# Tuning an antibody against CsgC, variant by variant

The antibody Fv covered a patch of beta strands and adjoining loops on the curli assembly protein CsgC from Methylobacterium, a surface that mixed charged side chains with small and hydrophobic ones. All structures and outcomes described here were computed for the modelled interface, not measured.

Target sequence: MPSLTVDPPVLCRVVESRSAETTRLALRVEAPRGTAGRYSLVVRKSDPAGTATMQQGGGFDLAPGETRDVGNLTVSVLPNGQLRIDASVLIDGRKINCGHISIYDL

Starting design: VH: QVQLVQSGAEVKKPGASVKVSCKASGYTFTYYDMHWVRQAPGQGLEWMGWIDIGDGTTNYAQKVQGRVTMTADTSTSTAYMDLRSLRSDDTAVYYCARYDKDTGGFVWGQGTTVTVSS VL: DIVMTQTPLSLSVTPGQPASISCKSSQSLLWSPGITELYWYLQKPGQPPQLLIYEVSNRFSGVPDRFSGSGSGTDFTLKISRVEAEDVGIYYCMQNLEVPVTFGQGTKVEIK

Here is the predicted structure of the unmutated complex.
Amino acid sequence: MPSLTVDPPVLCRVVESRSAETTRLALRVEAPRGTAGRYSLVVRKSDPAGTATMQQGGGFDLAPGETRDVGNLTVSVLPNGQLRIDASVLIDGRKINCGHISIYDL
Amino acid sequence: QVQLVQSGAEVKKPGASVKVSCKASGYTFTYYDMHWVRQAPGQGLEWMGWIDIGDGTTNYAQKVQGRVTMTADTSTSTAYMDLRSLRSDDTAVYYCARYDKDTGGFVWGQGTTVTVSS
Amino acid sequence: DIVMTQTPLSLSVTPGQPASISCKSSQSLLWSPGITELYWYLQKPGQPPQLLIYEVSNRFSGVPDRFSGSGSGTDFTLKISRVEAEDVGIYYCMQNLEVPVTFGQGTKVEIK
């Protein structure tokens, strides 16, 4: 049976950095060859103040070997909060999962 | 400004081949896949496939698999679609189309009419 | 393959009257929450297709506000609030969620 697996046009992941009151989330995309595409970053927050959904999306074009944070969101989260993060890239009908992440006890 | 300028109309007999060119300008040619779409007279739009300009990888629609070759020349920023073993039902306008990263739609060439008749 | 089905295939409209075109996909076009890969094109006589609406409801630059798109999941609608002579042509819906890229059959809009 021939393989249907093809090397992805990009590698991608969610990068988190925390400060005392905020969490910054970035969608980092690495293009081994020049590539254009679109990204989606969706963050759902739940904490004692309530719930919220934040989302960001858009286009990108990257040079060969370029790494870029194509999406950035900063979220204020009260103690004992939860974040659920869904990130993906779409390139000409090729959907790439960059993360489906739950973060507890912030 | 992005432009896609295609080669002129072609008249061919059944069994022949045609090679349509699409010269790109106004963007970095190797960053974007090139799609080919055709439209038979009085018919809708039919996707034929794409080529990754950067590495030459191709993906062809099932209906034309085995008869089509898509290529590119990065030194001239020109994409090509070569369709072999032409039949009368290959008569169509052939479009090159570039993915638009900001909308997810396409930027289209002006079209190339290919007529296949005996 | 995702099949795109348009209705009606033809419309004859008195100038200034509204028009509505339906597009149904054989499966959901949702890419991610809040983002659906459904597009509308107008092909005027003798021209390549032109983008009207991207991602269901966003008008492309320069498209008059008499054009609007709506829908979700598998059911989508393009509306023209008052049809003008320059709106004559064939309207296509398109999905760009997965290959092969597929189009509706087209809806020819004419002035009566």

Residues are numbered sequentially along each chain, not by an antibody scheme.

## 1. Heavy-chain Tyr31 to Gln and Tyr32 to Ile

Heavy-chain Tyr31 to Gln and Tyr32 to Ile were evaluated together, and the predicted effect on binding was unfavorable. Tyr31 had rested against target Gly34, Leu62, Ala63 and Pro64, and Tyr32 against target Ala36. The variant could not be placed reliably, perhaps because it lacked both broad rings.

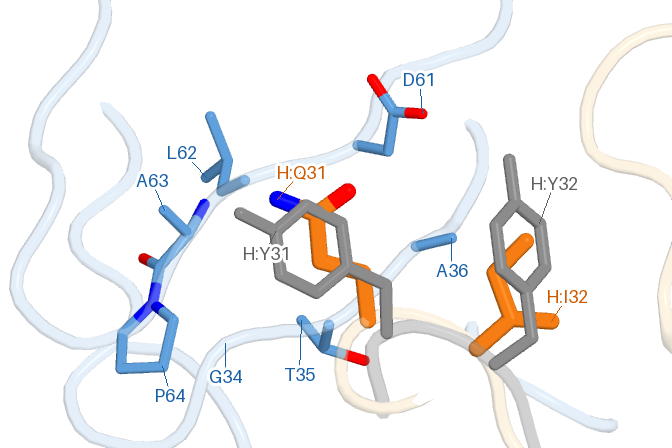
Heavy-chain Tyr31 to Gln and Tyr32 to Ile, with old side chains gray, new ones orange, and target residues, including Ala36 and Leu62, blue. Here and below, any dashes link polar atoms that lie close in one sampled model; the description keeps to bonds found in a majority of the models.

## 2. Heavy-chain Tyr32 to His and Thr103 to Val

With heavy-chain Tyr32 to His and Thr103 to Val, the antibody was predicted to associate less readily than the starting design. The original residues had touched target Ala36 and grazed target Arg38, respectively. No dependable structure emerged to separate the two effects.

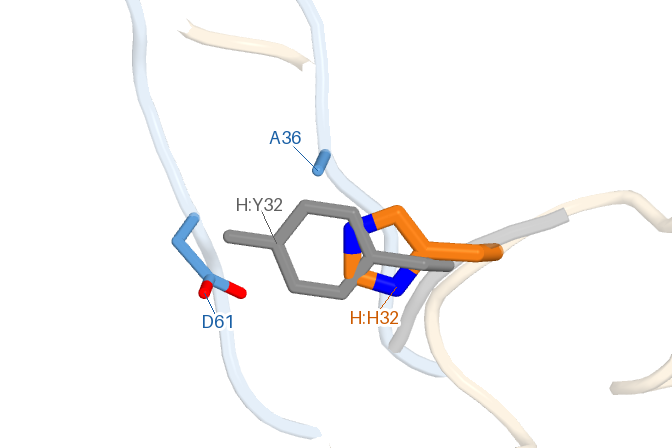
Heavy-chain Tyr32 to His beside target Ala36 and Asp61.

## 3. Heavy-chain Gly104 to Gln, light-chain Pro33 to Gln

Heavy-chain Gly104 to Gln with light-chain Pro33 to Gln yielded a weaker predicted grip. The glycine had skimmed target Arg38, and the proline had met target Val42. Both residue types influence loop shape, which may have changed, but the new pose was uncertain.

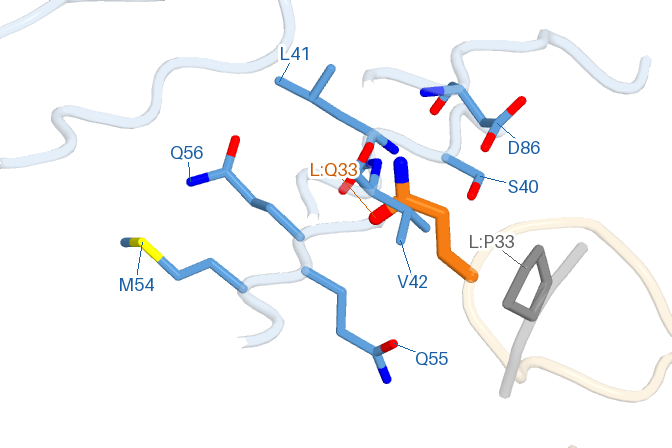
Light-chain Pro33 to Gln, overlaid on the earlier pose near target Ser40 and Val42.

## 4. Heavy-chain Tyr31 to Lys, light-chain Ile35 to Pro

For heavy-chain Tyr31 to Lys with light-chain Ile35 to Pro, the computed verdict was unfavorable. The tyrosine had packed broadly, whereas the isoleucine had only brushed target Arg38. Lost packing or a proline-constrained backbone could be responsible, though no reliable pose showed either.

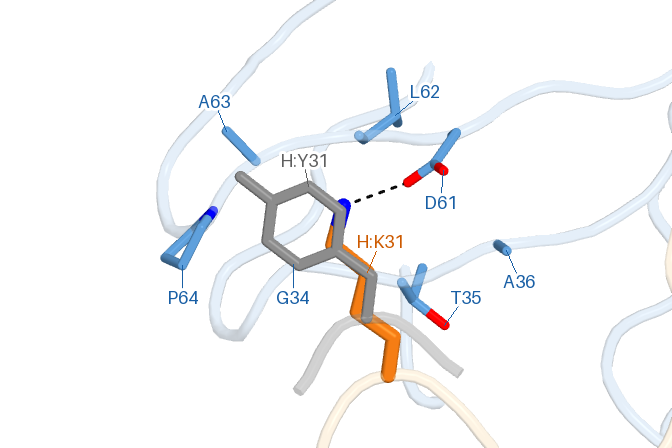
Heavy-chain Tyr31 to Lys near target Gly34, Asp61 and Leu62.

## 5. Light-chain Trp31 to Met and Pro33 to His

The variant with light-chain Trp31 to Met and Pro33 to His was expected to bind less readily. Trp31 had lain across target Arg38, Tyr39, Ser40, Val89, Leu90 and Lys95 and hydrogen-bonded to Ser88. With that ring and the proline both replaced, the model found no convincing placement.

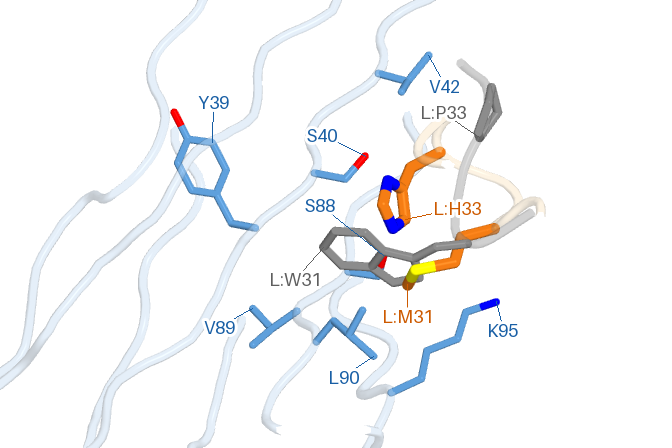
Light-chain Trp31 to Met and Pro33 to His, overlaid on the earlier pose near target Val42 and Leu90.

## 6. Light-chain Trp31 to Leu

Light-chain Trp31 to Leu alone loosened the predicted grip and left the pose unresolved. Leucine is hydrophobic but lacks tryptophan's flat face and ring NH, suggesting that this site needed more than a greasy side chain.

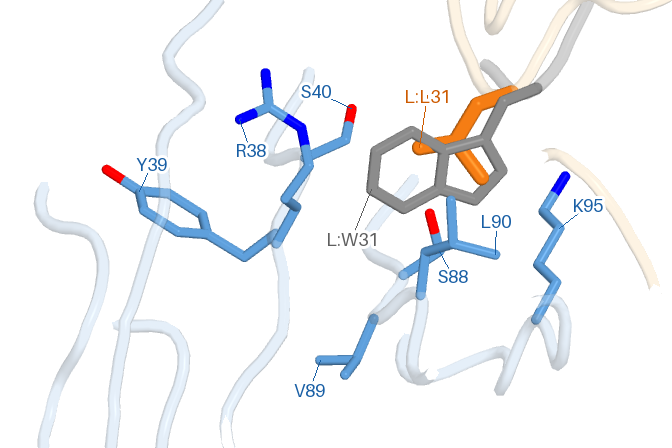
Light-chain Trp31 to Leu among target Arg38, Ser88, Leu90 and Lys95.

## 7. Heavy-chain Thr103 to Asp

Heavy-chain Thr103 to Asp was evaluated, and the prediction was unfavorable. Threonine had scarcely reached target Arg38. An acid might have attracted that arginine, but no trustworthy pose appeared, and the contacts did not explain the loss.

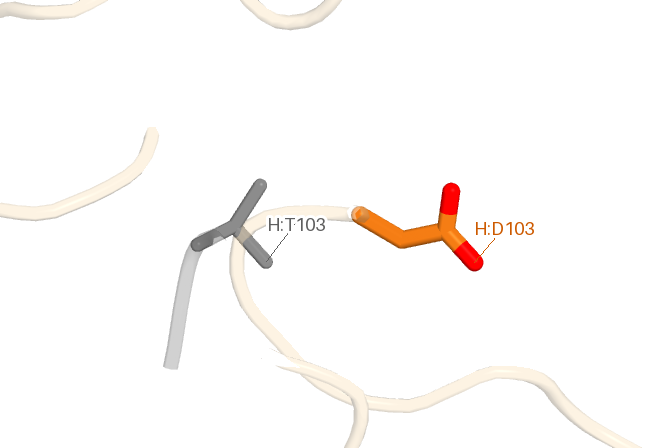
Heavy-chain Thr103 to Asp, overlaid on the earlier pose, with no target residue close enough to draw.

## 8. Heavy-chain Tyr31 to Val and Thr103 to Glu

Heavy-chain Tyr31 to Val plus Thr103 to Glu gave a variant predicted to associate less readily. It removed a well-packed ring and again put an acid at position 103. Either could have hurt, and the new contacts remained uncertain.

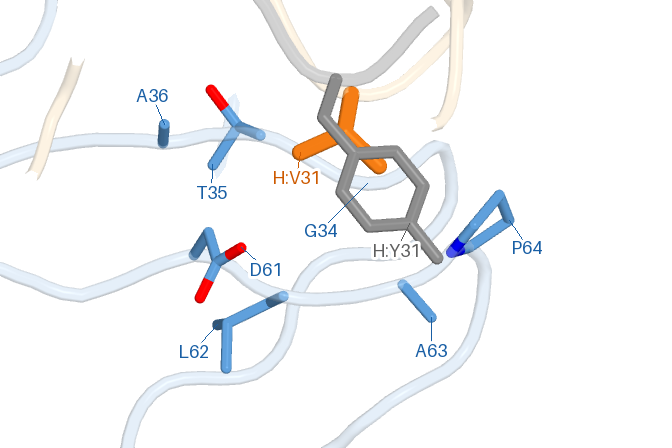
Heavy-chain Tyr31 to Val near target Gly34, Leu62 and Pro64.

## 9. Heavy-chain His35 to Tyr, light-chain Trp31 to Tyr

Heavy-chain His35 to Tyr with light-chain Trp31 to Tyr yielded a binder modelled to hold less firmly, with no clear pose. The histidine had sat against target Asp92. Tyrosine may have been too bulky there, or too small to replace the tryptophan.

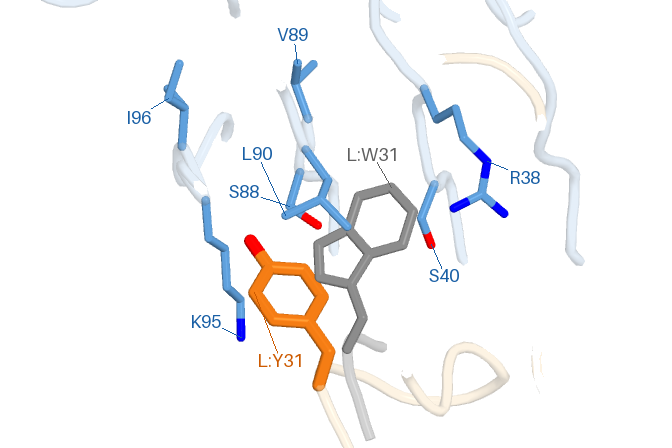
Light-chain Trp31 to Tyr, overlaid on the earlier pose near target Ser88, Leu90 and Lys95.

## 10. Heavy-chain Tyr99 to Trp

Heavy-chain Tyr99 to Trp was assessed, and the predicted effect was favorable. Tyrosine had contacted only target Asp92, while tryptophan also reached Gly37, Arg38, Leu90 and Ile91, probably filling spare room. Heavy-chain Lys101 gained a backbone hydrogen bond with target Arg38, and heavy-chain Tyr31 traded target Ala63 and Pro64 for Thr35. This became the best design so far.

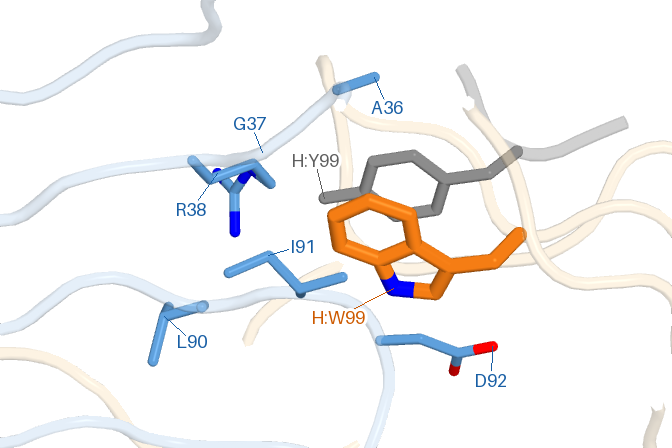
Heavy-chain Tyr99 to Trp among target Arg38, Leu90, Ile91 and Asp92.

## 11. Heavy-chain Asp55 to Ala, light-chain Trp31 to Glu

Adding heavy-chain Asp55 to Ala and light-chain Trp31 to Glu gave a variant predicted to associate far less readily than the best design so far. The aspartate had formed a salt bridge with target Arg33, and the tryptophan had covered target Ser88, Leu90, Lys95 and Ile96. Removing an anchor from each chain plausibly explained why no credible pose remained.

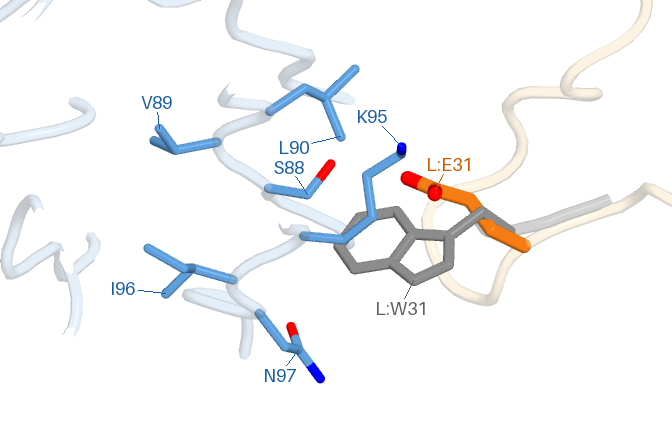
Light-chain Trp31 to Glu, overlaid on the earlier pose near target Leu90, Lys95 and Ile96.

## 12. Heavy-chain Tyr31 to Lys and Trp99 to Thr

Heavy-chain Tyr31 to Lys with Trp99 to Thr yielded a firmer predicted grip. Lys31 kept the backbone hydrogen bond with target Ala36 and added a salt bridge to Asp61. Thr99 gave up the ring's packing but hydrogen-bonded to target Asp92. Light-chain Tyr39 gained a hydrogen bond to target Arg38 as heavy-chain Lys101 lost its own. Polar pairing apparently outweighed lost packing, although neither mutation could be credited alone. Both were carried forward.

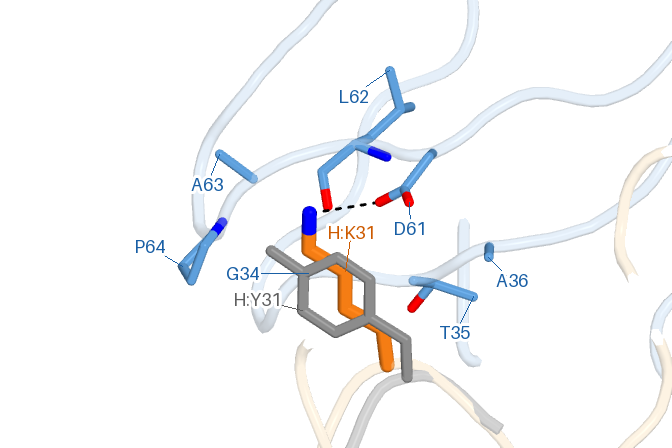
Heavy-chain Tyr31 to Lys near target Thr35, Ala36 and Asp61.

## 13. Heavy-chain His35 to Tyr, light-chain Leu97 to Gln

The computed call on heavy-chain His35 to Tyr with light-chain Leu97 to Gln was strongly unfavorable. The histidine had hydrogen-bonded to target Asp92, and the leucine had leaned on target Lys95. The variant's placement was unreliable. Both variants with heavy-chain Tyr35 fared poorly, which cast suspicion on it without isolating it.

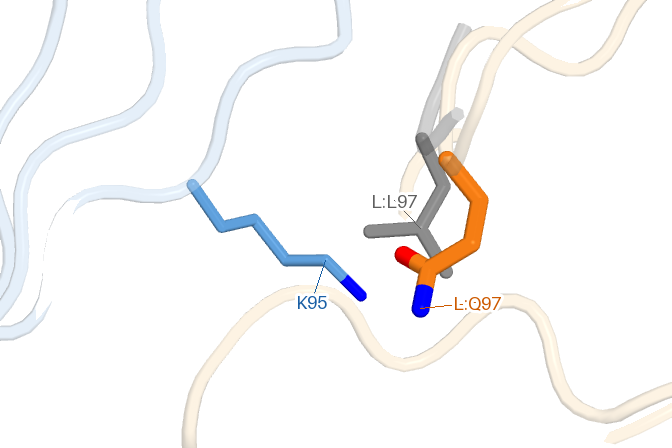
Light-chain Leu97 to Gln, overlaid on the earlier pose beside target Lys95.

## 14. Heavy-chain Thr30 to Ser, light-chain Pro33 to Phe

With heavy-chain Thr30 to Ser and light-chain Pro33 to Phe, the antibody was expected to bind less readily. The threonine had grazed target Gly34, and serine made no lasting contact. Phenylalanine retained target Val42 and added Thr53, so the contacts offered little explanation. Proline's rigidity may have mattered.

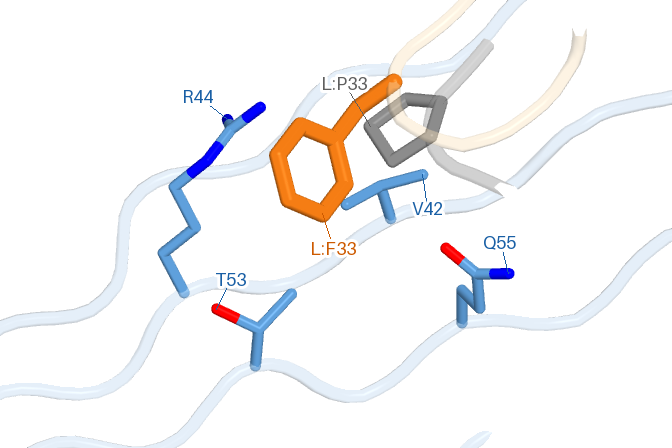
Light-chain Pro33 to Phe near target Val42 and Thr53.

## 15. Heavy-chain Lys31 to Tyr, light-chain Ser32 to Thr

Heavy-chain Lys31 to Tyr with light-chain Ser32 to Thr yielded a binder predicted to grip more firmly than the best design so far. The restored tyrosine gave up the salt bridge but reached target Leu62 and Pro64. Threonine kept serine's hydrogen bond to target Ser40 and also packed against it, presumably through its extra methyl group. Heavy-chain Lys101 regained target Phe60, while light-chain Tyr39 lost its bond to target Arg38. Closer packing at either site could explain the gain, and both mutations were kept.

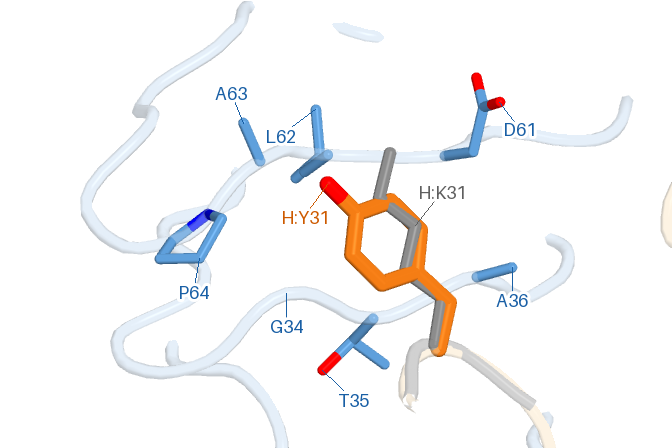
Heavy-chain Lys31 to Tyr among target Asp61, Leu62 and Pro64.

## 16. Heavy-chain Asp33 to Tyr

Heavy-chain Asp33 to Tyr was evaluated, and the predicted effect was about neutral. Aspartate had formed a salt bridge with target Arg94 but sat near the like-charged Asp92. Tyrosine packed against target Ile91, Asp92 and Arg94 and hydrogen-bonded to the arginine, which also lost its salt bridge with heavy-chain Asp52. Gains and losses seemed to cancel, and the mutation was not kept.

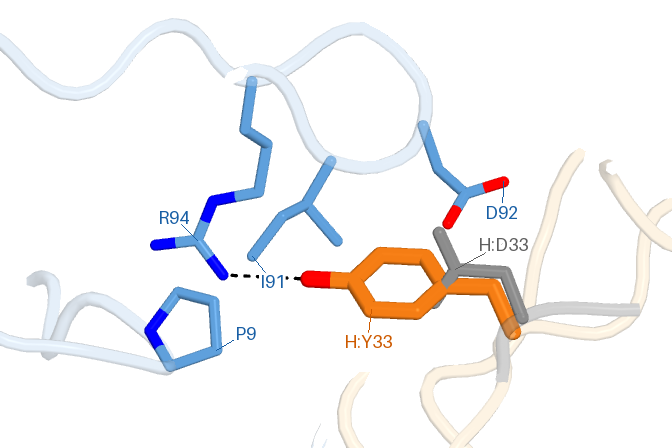
Heavy-chain Asp33 to Tyr beside target Ile91, Asp92 and Arg94.

## 17. Heavy-chain Thr99 to Glu, light-chain Trp31 to Glu

The variant with heavy-chain Thr99 to Glu and light-chain Trp31 to Glu was predicted to associate far less readily. It adopted a different pose, in which light-chain Glu31 paired with target Arg44 and Arg84 and heavy-chain Glu99 had no steady partner. Losing the ring, or repulsion from target Asp92, may have displaced the antibody.

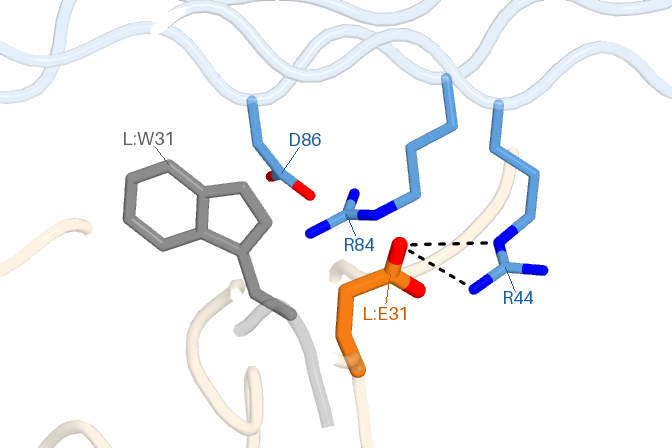
Light-chain Trp31 to Glu near target Arg44 and Arg84, with the earlier binder overlaid on the variant's pose.

## What the predictions favor

Variant 15 was the best overall. It differed from the start only by heavy-chain Tyr99 to Thr and light-chain Ser32 to Thr, yet was predicted to bind far better, with moderate confidence in its modelled interface.

Final design: VH: QVQLVQSGAEVKKPGASVKVSCKASGYTFTYYDMHWVRQAPGQGLEWMGWIDIGDGTTNYAQKVQGRVTMTADTSTSTAYMDLRSLRSDDTAVYYCARTDKDTGGFVWGQGTTVTVSS VL: DIVMTQTPLSLSVTPGQPASISCKSSQSLLWTPGITELYWYLQKPGQPPQLLIYEVSNRFSGVPDRFSGSGSGTDFTLKISRVEAEDVGIYYCMQNLEVPVTFGQGTKVEIK

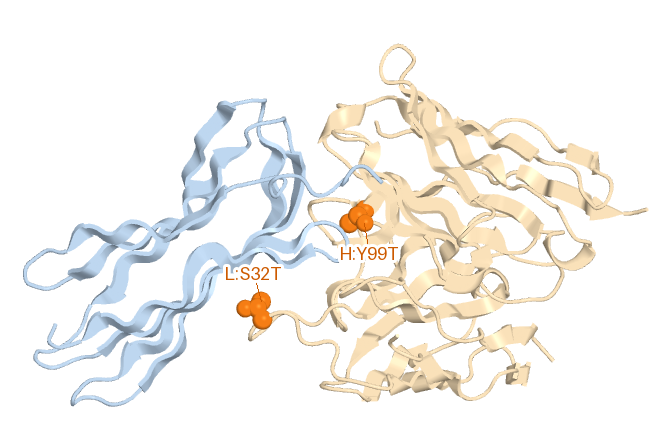
The final complex, with the target pale blue, the binder pale orange, and heavy-chain Thr99 and light-chain Thr32 as orange spheres.

On the light chain, the predictions favored a broad tryptophan at 31 across the target's strands, a small hydroxyl side chain at 32 for target Ser40, and proline at 33 against target Val42. On the heavy chain, they favored tyrosine at 31, although lysine served in one pairing, and compact hydrogen-bond donors at 35 and 99 for target Asp92. Tryptophan at 99 also improved on tyrosine, apparently through packing.

Acids met the target's arginines: heavy-chain Asp33, Asp52 and Asp55 around Arg33 and Arg94, and light-chain Glu37 and Glu55 at Arg38, though most were never varied. The predictions argued against replacing light-chain Trp31 or putting an acid at heavy-chain 103. Less certainly, since these changes came only in pairs, they also discouraged glutamate at heavy-chain 99, tyrosine at heavy-chain 35, and replacing heavy-chain Tyr32 or light-chain Pro33.